# Mutating a nanobody against a bacterial monooxygenase

Target, a bacterial monooxygenase: MALTVNLYYTGKNGSAQQFAKEMIDQGVVAAIKAEPGNLKYDYFIPYDDPETLLLIDSWADQASLDAHHASPMMKQLAELREKYDLHMRVERYVSDDRGDDVDEQFIRK

Starting nanobody, numbered sequentially along the chain: QLQLVESGGGLVQPGGSLRLSCEASGFTSGIEVMGWYRQAPGKQRELVAFIVGGNTAFYADSVKGRFTISRDNAKNTVYLQMNSLRPEDTAIYYCAALPLLPFSYERYWGKGTPVTVSS

Folding the sequences together gives this model.
């Protein structure tokens, strides 16, 4: 079962966006995306809240996520979270892998 | 045809050194990440090292300080210098690559090169 973790980072004075830039510049994001089982690792900013950074963090299964949590990238990630004084809340979801795509009729092509 | 070809494996005594190479071909858009995984008999495949871009490297704790990953982007080749080898480093070493493509999560693997460390 695929797992999606939404991580909401909250910072002050632009620190969450500076964190995201440094994660990219230091190659941490690219290294995470190269891990087997990573399905998504993308940053988003709420349109009306530039101090919040959303990470959509998806993995093919719990074993892939566990391997990620044991990876060397996690130390650098933790150091950057502390450097930018970020605080987080987490939402965890399991994929809805239905056999038919009931939503197709609503999608503009 | 997209390929990763490993070389440089072999038999070595404890404390010895080996240098692994992996040459990539067919990656016309370039390669964002190259790296090495290993799998010992009866164990799961584990990360050894990644290199991102030209020179940003990540190492598993078990090899840090003993192994060095490097990359020649002009040749699309990644290297793993393995020093102070131990019997627990015995494994098949696999090259891995992530292409430099927007929103791509497609990964490529080599066939592996065996490394045996024994007295």
């Amino acid at each position: 079962m695929a797992l999606t973790v939404n991580l909401y980072y909250t910072g002050k004075n632009g620190s969450a966006q500076q964190f995201a830039k440094e994660m990219i510049d230091q190659g941490v994001v690219a290294a995470i995306k190269a891990e087997p089982g990573n399905l998504k690792y993308d940053y988003f900013i709420p349109y009306d809240d530039p101090e919040t950074l959303l990470l959509i963090d998806s993995w093919a299964d719990q074993a892939s996520l566990d391997a990620h949590h044991a990876s060397p990238m996690m130390k650098q990630l933790a150091e950057l979270r502390e450097k930018y004084d970020l605080h987080m809340r987490v939402e965890r979801y399991v994929s809805d892998d239905r056999g038919d795509d009931v939503d197709e009729q609503f999608i503009r092509k | 045809q997209l390929q990763l070809v490993e070389s440089g494996g072999g038999l070595v005594q404890p404390g010895g050194s080996l240098r692994l190479s992996c040459e990539a071909s067919g990656f016309t858009s370039g390669i964002e990440v190259m790296g090495w995984y290993r799998q010992a008999p009866g164990k799961q495949r584990e990360l050894v090292a990644f290199i991102v871009g030209g020179n940003t490297a990540f190492y598993a704790d078990s090899v840090k300080g003993r192994f060095t990953i490097s990359r020649d982007n002009a040749k699309n080749t990644v290297y793993l210098q393995m020093n102070s080898l131990r019997p627990e480093d015995t494994a098949i070493y696999y090259c891995a690559a992530l292409p430099l493509l927007p929103f791509s999560y497609e990964r490529y693997w080599g066939k592996g090169t065996p490394v045996t460390v024994s007295s």

All structures and effects described here came from computational prediction, not from measurement.

## E to I at position 32, V to L at position 33

The first candidate changed E to I at position 32 and V to L at position 33, both in CDR1, and was predicted to impair binding. In the starting design, which remained the reference, both residues rested against the target's helical A30, and V33 also reached A34. The mutant could not be placed reliably. Leucine may have been too bulky against those alanines, but neither mutation was tested alone.

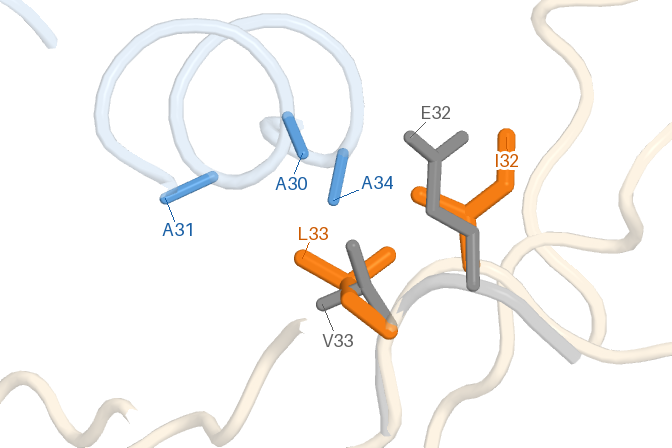
E to I at position 32 and V to L at position 33, overlaid on the reference pose near target A30, A31 and A34, with old side chains gray, new ones orange and target residues blue. Each close-up shows one of several predicted models, with close polar atoms joined by dashes; only those that persist from model to model count as bonds in the text.

## F to V at position 58, R to E at position 107

Combining F to V at position 58 with R to E at position 107 gave a predicted loss. F58 in CDR2 had covered target G27, V28, A31 and M73, while R107 in CDR3 had hydrogen-bonded to the target backbone at K33, A34, E35 and N38. No dependable pose emerged. Valine offers less surface and glutamate cannot donate to backbone carbonyls, so either could have been responsible.

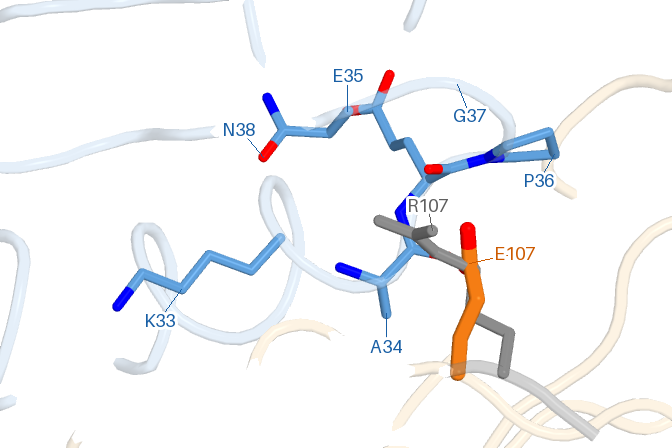
R to E at position 107, beside target K33 through N38.

## F to W at position 58, R to G at position 107

F to W at position 58 plus R to G at position 107 came out behind in the prediction. The binding geometry was uncertain, but glycine necessarily removed the side chain that had reached the end of the target helix. Whether tryptophan could fit over target G27 and A31 remained an open question.

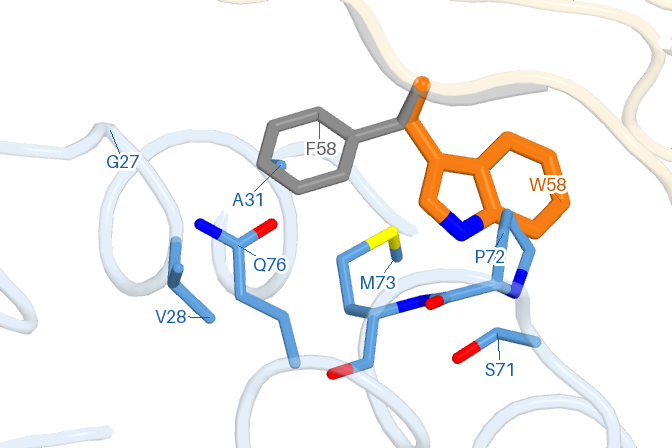
F to W at position 58, overlaid on the reference pose near target G27, V28, A31 and M73.

## Y to V at position 59

On its own, Y to V at position 59 was expected to reduce affinity. This CDR2 tyrosine had only grazed target P72, and the mutant had no trustworthy pose, so the contacts did not explain the loss. The ring might have supported the nanobody's own structure around F58.

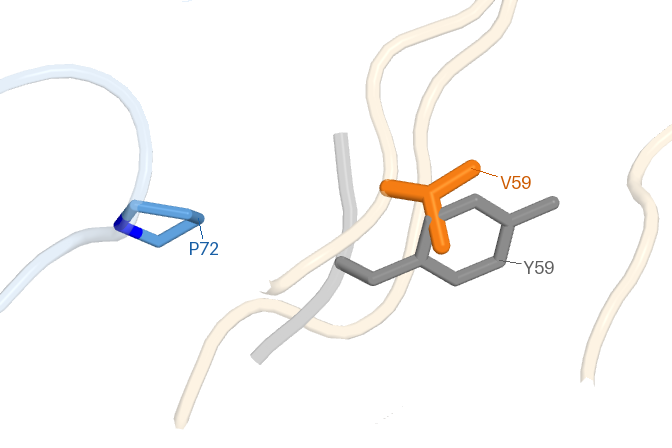
Y to V at position 59, next to target P72.

## F to Y at position 50, F to S at position 58

Two CDR2 mutations, F to Y at position 50 and F to S at position 58, were together predicted to impair binding. F50 had lain against target A31, A34, E35 and M73, sharing A31 and M73 with F58. The new contacts could not be established, though both mutations brought hydroxyl groups to a mostly nonpolar patch, and serine also gave up a whole ring.

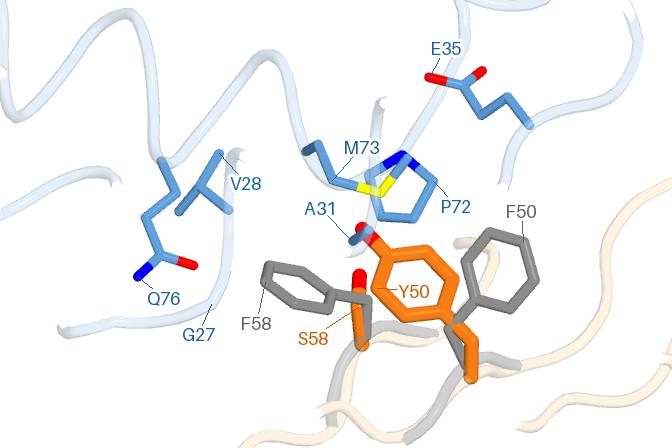
F to Y at position 50 and F to S at position 58, overlaid on the reference pose near target G27, A31, E35 and M73.

## F to Y at position 50

Taken alone, F to Y at position 50 produced a predicted loss. One added hydroxyl was enough to leave the complex without a reliable arrangement. A plausible reading is that the site between target A31, A34, E35 and M73 had no spare room, or no suitable partner for a buried polar group.

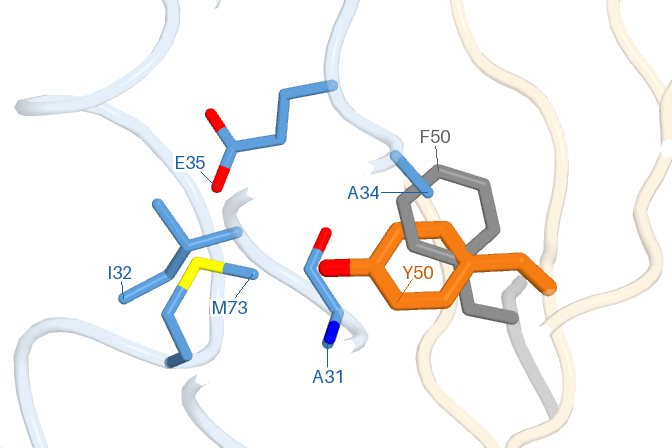
F to Y at position 50, among target A31, I32, A34, E35 and M73.

## E to A at position 32, F to D at position 50

The candidate with E to A at position 32 and F to D at position 50 fell behind the reference in the prediction. Its placement was unresolved. Alanine shortened a side chain that had touched target A30, and aspartate replaced an aromatic ring with a negative charge near target E35. The latter looked costlier chemically, but the pair did not separate the effects.

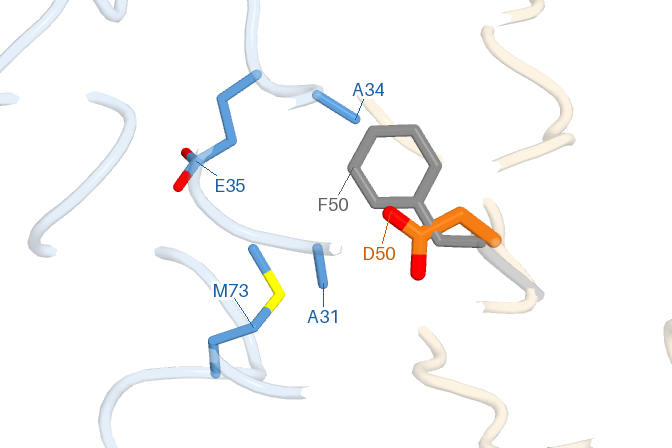
F to D at position 50, overlaid on the reference pose near target A31, A34, E35 and M73.

## L to K at position 100

L to K at position 100, in CDR3, was predicted to improve binding greatly. Neither residue made a lasting contact with the target, and the nanobody's R107 even lost its hydrogen bond to the backbone of target A34, so the contacts did not account for the gain. Lysine may have suited a solvent-facing loop position better than leucine. This candidate became the reference, and K100 was carried forward.

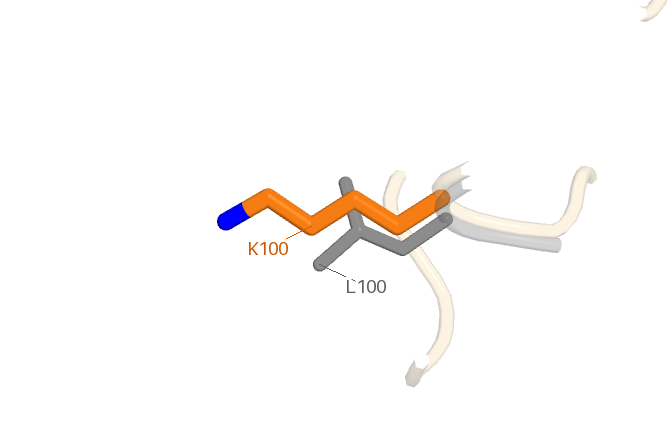
L to K at position 100, with no target residue close enough to draw.

## F to W at position 50, Y to I at position 59

Against the new reference, F to W at position 50 with Y to I at position 59 came out far behind in the prediction. No convincing pose was found. Tryptophan may have crowded the space that F50 filled beside target A34 and M73, while isoleucine removed the ring near target P72. Both positions had already been sensitive to single mutations.

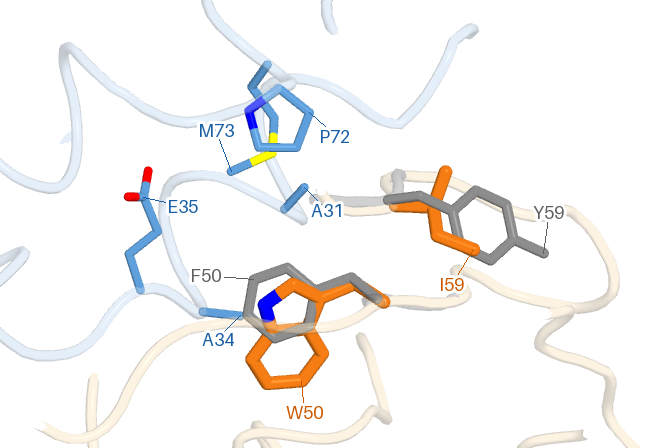
F to W at position 50 and Y to I at position 59, overlaid on the reference pose near target A31, A34, P72 and M73.

## Y to H at positions 59 and 105

A large predicted loss followed Y to H at position 59 and Y to H at position 105. Unlike the peripheral Y59, Y105 in CDR3 had been closely engaged: it leaned on target K33, N38, L39 and K40 and hydrogen-bonded to D42 and the backbone of Y41. Histidine probably could not reach as far along this strand, although the uncertain pose and the second mutation limited that inference.

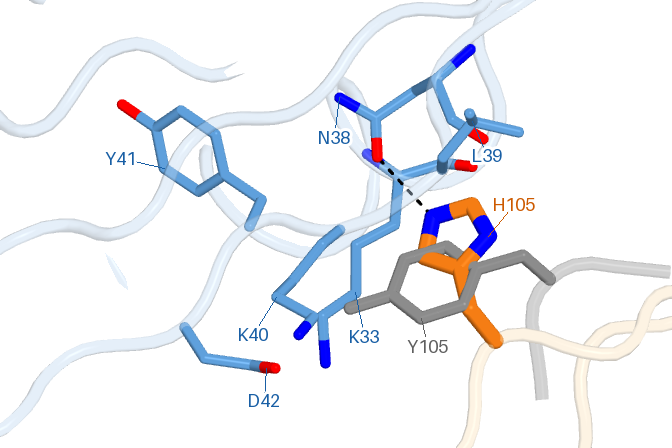
Y to H at position 105, beside target K33 and N38 through D42.

## Y to K at position 105

Y to K at position 105 was expected to reduce affinity sharply. Lysine still touched target K33 and N38, forming hydrogen bonds to N38 and the K33 backbone, and the nanobody's R107 regained its bond to the backbone of target A34. However, position 105 lost its contacts with the target strand from L39 to D42. The new bonds apparently could not replace a ring and hydroxyl seated on that strand.

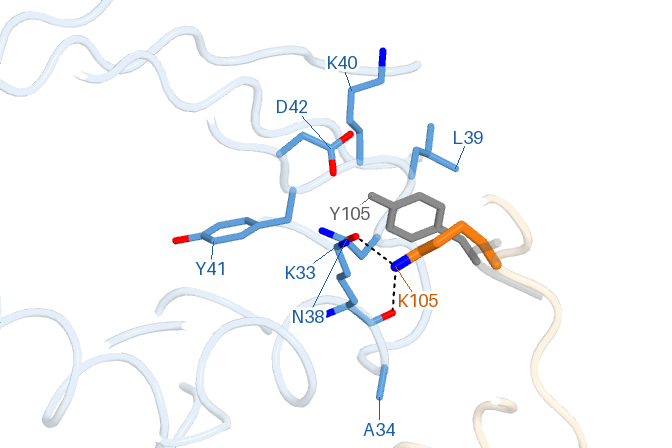
Y to K at position 105, with target K33, A34 and N38 through D42.

## F to M at position 58, F to K at position 103

Changing F to M at position 58 and F to K at position 103 was predicted to impair binding severely. F103 in CDR3 had only brushed target D42, and without a reliable pose there was no evidence of a salt bridge from lysine. Methionine kept position 58 hydrophobic but may have covered target G27 and A31 less well than a flat ring. Neither mutation could be singled out.

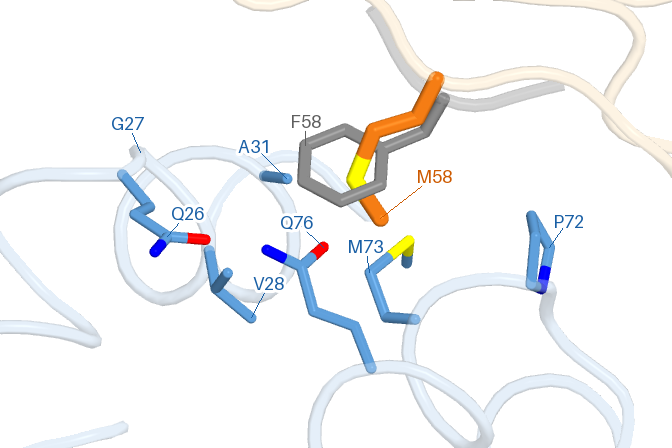
F to M at position 58, near target G27, V28, A31 and M73.

## E to V at position 32, R to I at position 107

With E to V at position 32 and R to I at position 107, the candidate finished far behind in the prediction. R107 had bonded to the target backbone at K33, E35 and N38 while lying along A34, E35 and P36. The mutant's geometry was unclear, but an isoleucine side chain cannot make such bonds. What valine did near target A30 was unknown.

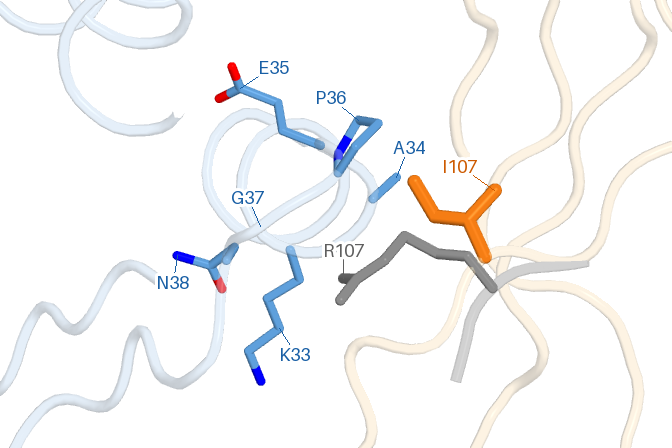
R to I at position 107, overlaid on the reference pose near target K33 through N38.

## R to H at position 107

The single mutation R to H at position 107 brought a large predicted loss, and the complex could not be modelled with confidence. Histidine can donate hydrogen bonds, but it is shorter than arginine and mostly uncharged at neutral pH. It probably lacked the reach or charge to engage the carbonyls where the target helix turned into a loop.

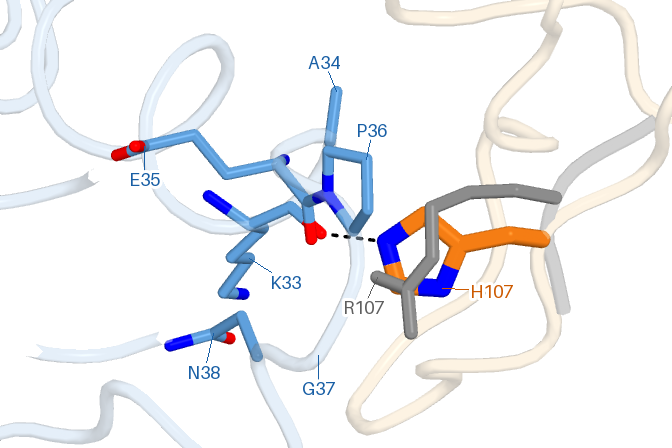
R to H at position 107, facing target K33 through N38.

## R to K at position 107

R to K at position 107 was expected to enhance affinity. Lysine kept the hydrogen bonds to the backbone of target K33 and N38 and still rested on A34, while giving up the bond to E35 and the packing against E35 and P36. A long, flexible cation seemed to suit the carbonyls at this helix end, though the contacts did not reveal why lysine outdid arginine. K107 joined K100 in the reference.

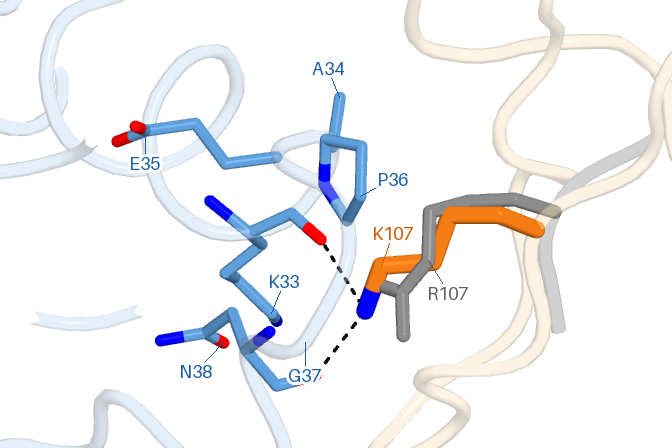
R to K at position 107, alongside target K33 through N38.

## Y to H at position 105

Y to H at position 105, this time alone, came out far behind in the prediction. Histidine preserved the packing against target K33, L39 and K40 but lost the hydrogen bonds to D42 and the Y41 backbone. Since the packing partners stayed the same, this was the clearest suggestion that the tyrosine's hydroxyl and its reach mattered.

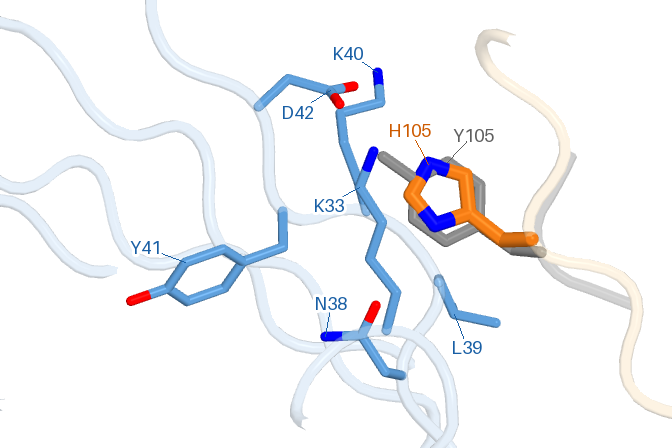
Y to H at position 105, near target K33, L39, K40, Y41 and D42.

## F to Y at position 50, Y to A at position 105

Pairing F to Y at position 50 with Y to A at position 105 led to a large predicted loss. The pose was indeterminate. The first mutation, near target A31 and M73, had already been unfavorable alone, and the second removed both the ring and the hydroxyl that had engaged the target strand. Both plausibly contributed.

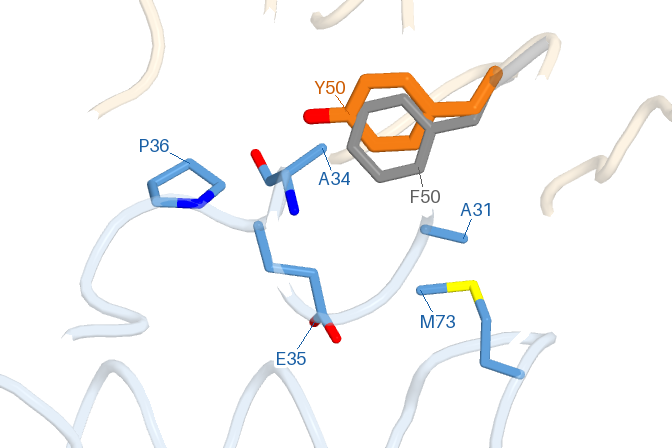
F to Y at position 50, overlaid on the reference pose near target A31, A34, E35 and M73.

## V to I at position 33, Y to D at position 105

V to I at position 33 together with Y to D at position 105 was predicted to impair binding heavily. No firm placement was obtained. Isoleucine added bulk where V33 had met target A30 and A34. Aspartate was probably too short to replace the tyrosine's bonds and could have been repelled by target D42, but its share of the loss was not isolated.

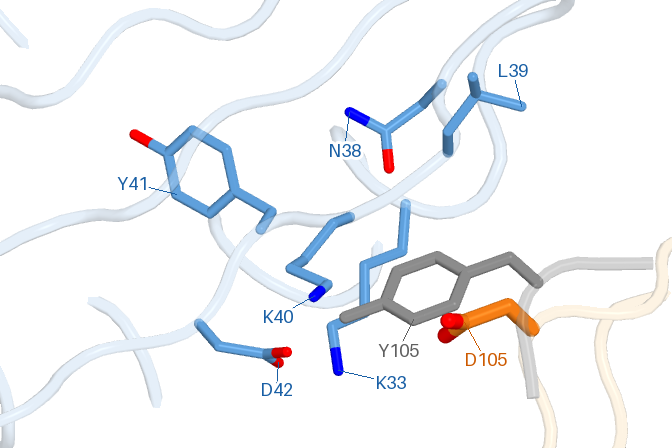
Y to D at position 105, beside target K33 and N38 through D42.

## T to N at position 56, A to T at position 57

The CDR2 mutations T to N at position 56 and A to T at position 57 came out ahead in the prediction. T56 had scarcely reached target Q26, whereas N56 settled against Q26 and G27 and hydrogen-bonded to the backbone of D25. Position 57 had no persistent target contact before or after. The longer reach of asparagine's amide offered a reasonable explanation, but an indirect effect of T57 could not be excluded. Both mutations were kept.

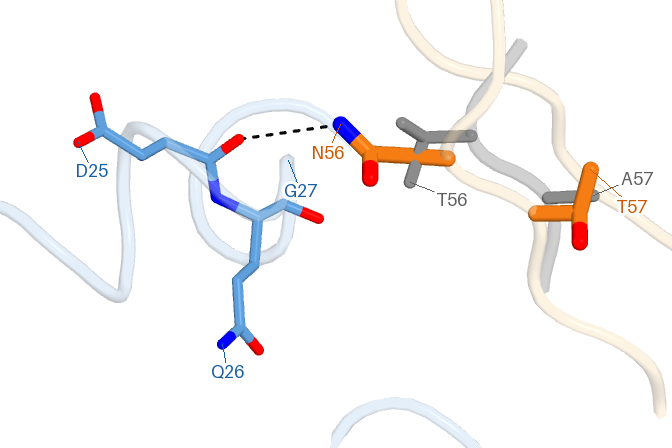
T to N at position 56 and A to T at position 57, near target D25, Q26 and G27.

## The final design and what the predictions favored

That last candidate was the best overall: QLQLVESGGGLVQPGGSLRLSCEASGFTSGIEVMGWYRQAPGKQRELVAFIVGGNNTFYADSVKGRFTISRDNAKNTVYLQMNSLRPEDTAIYYCAALPKLPFSYEKYWGKGTPVTVSS

It carried N56, T57, K100 and K107, had a confidently modelled interface, and was predicted to bind far better than the starting nanobody.

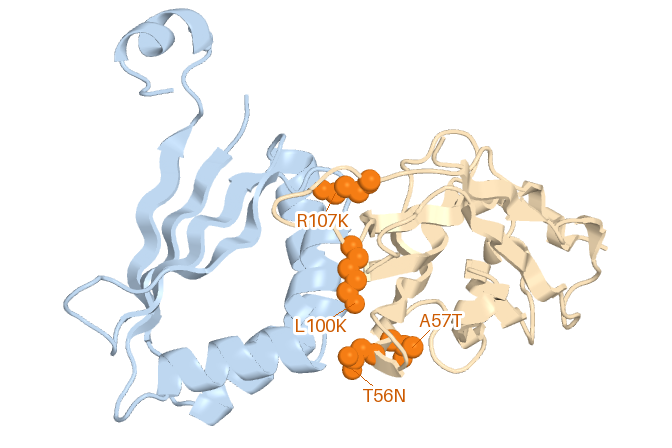
The whole final complex, with the target pale blue, the nanobody pale orange and the side chains that differ from the start as orange spheres.

The predictions favored nonpolar cover for the target's G27, A30, A31, A34 and M73, supplied by the nanobody's F50 and F58 with help from V33, V52 and L98. Phenylalanine was preferred even to tyrosine at position 50. The evidence for F58, E32 and V33 was weaker, since they were only changed in pairs. Framework Y37 and W109 on target P36, and L47 on target P72 and M73, completed the surface but were never varied.

Around that patch, the predictions favored hydrogen-bond donors long enough to reach the target backbone: tyrosine at position 105 for the strand at Y41 and D42, a long cation at position 107 for K33 and N38, with lysine ahead of arginine, and N56, introduced with T57, for D25. They also preferred K100 and Y59, despite little or no target contact.

The changes to avoid, by these predictions, were added polarity or bulk at position 50, loss of the tyrosine at position 59 or 105, and short, neutral or acidic side chains at position 107.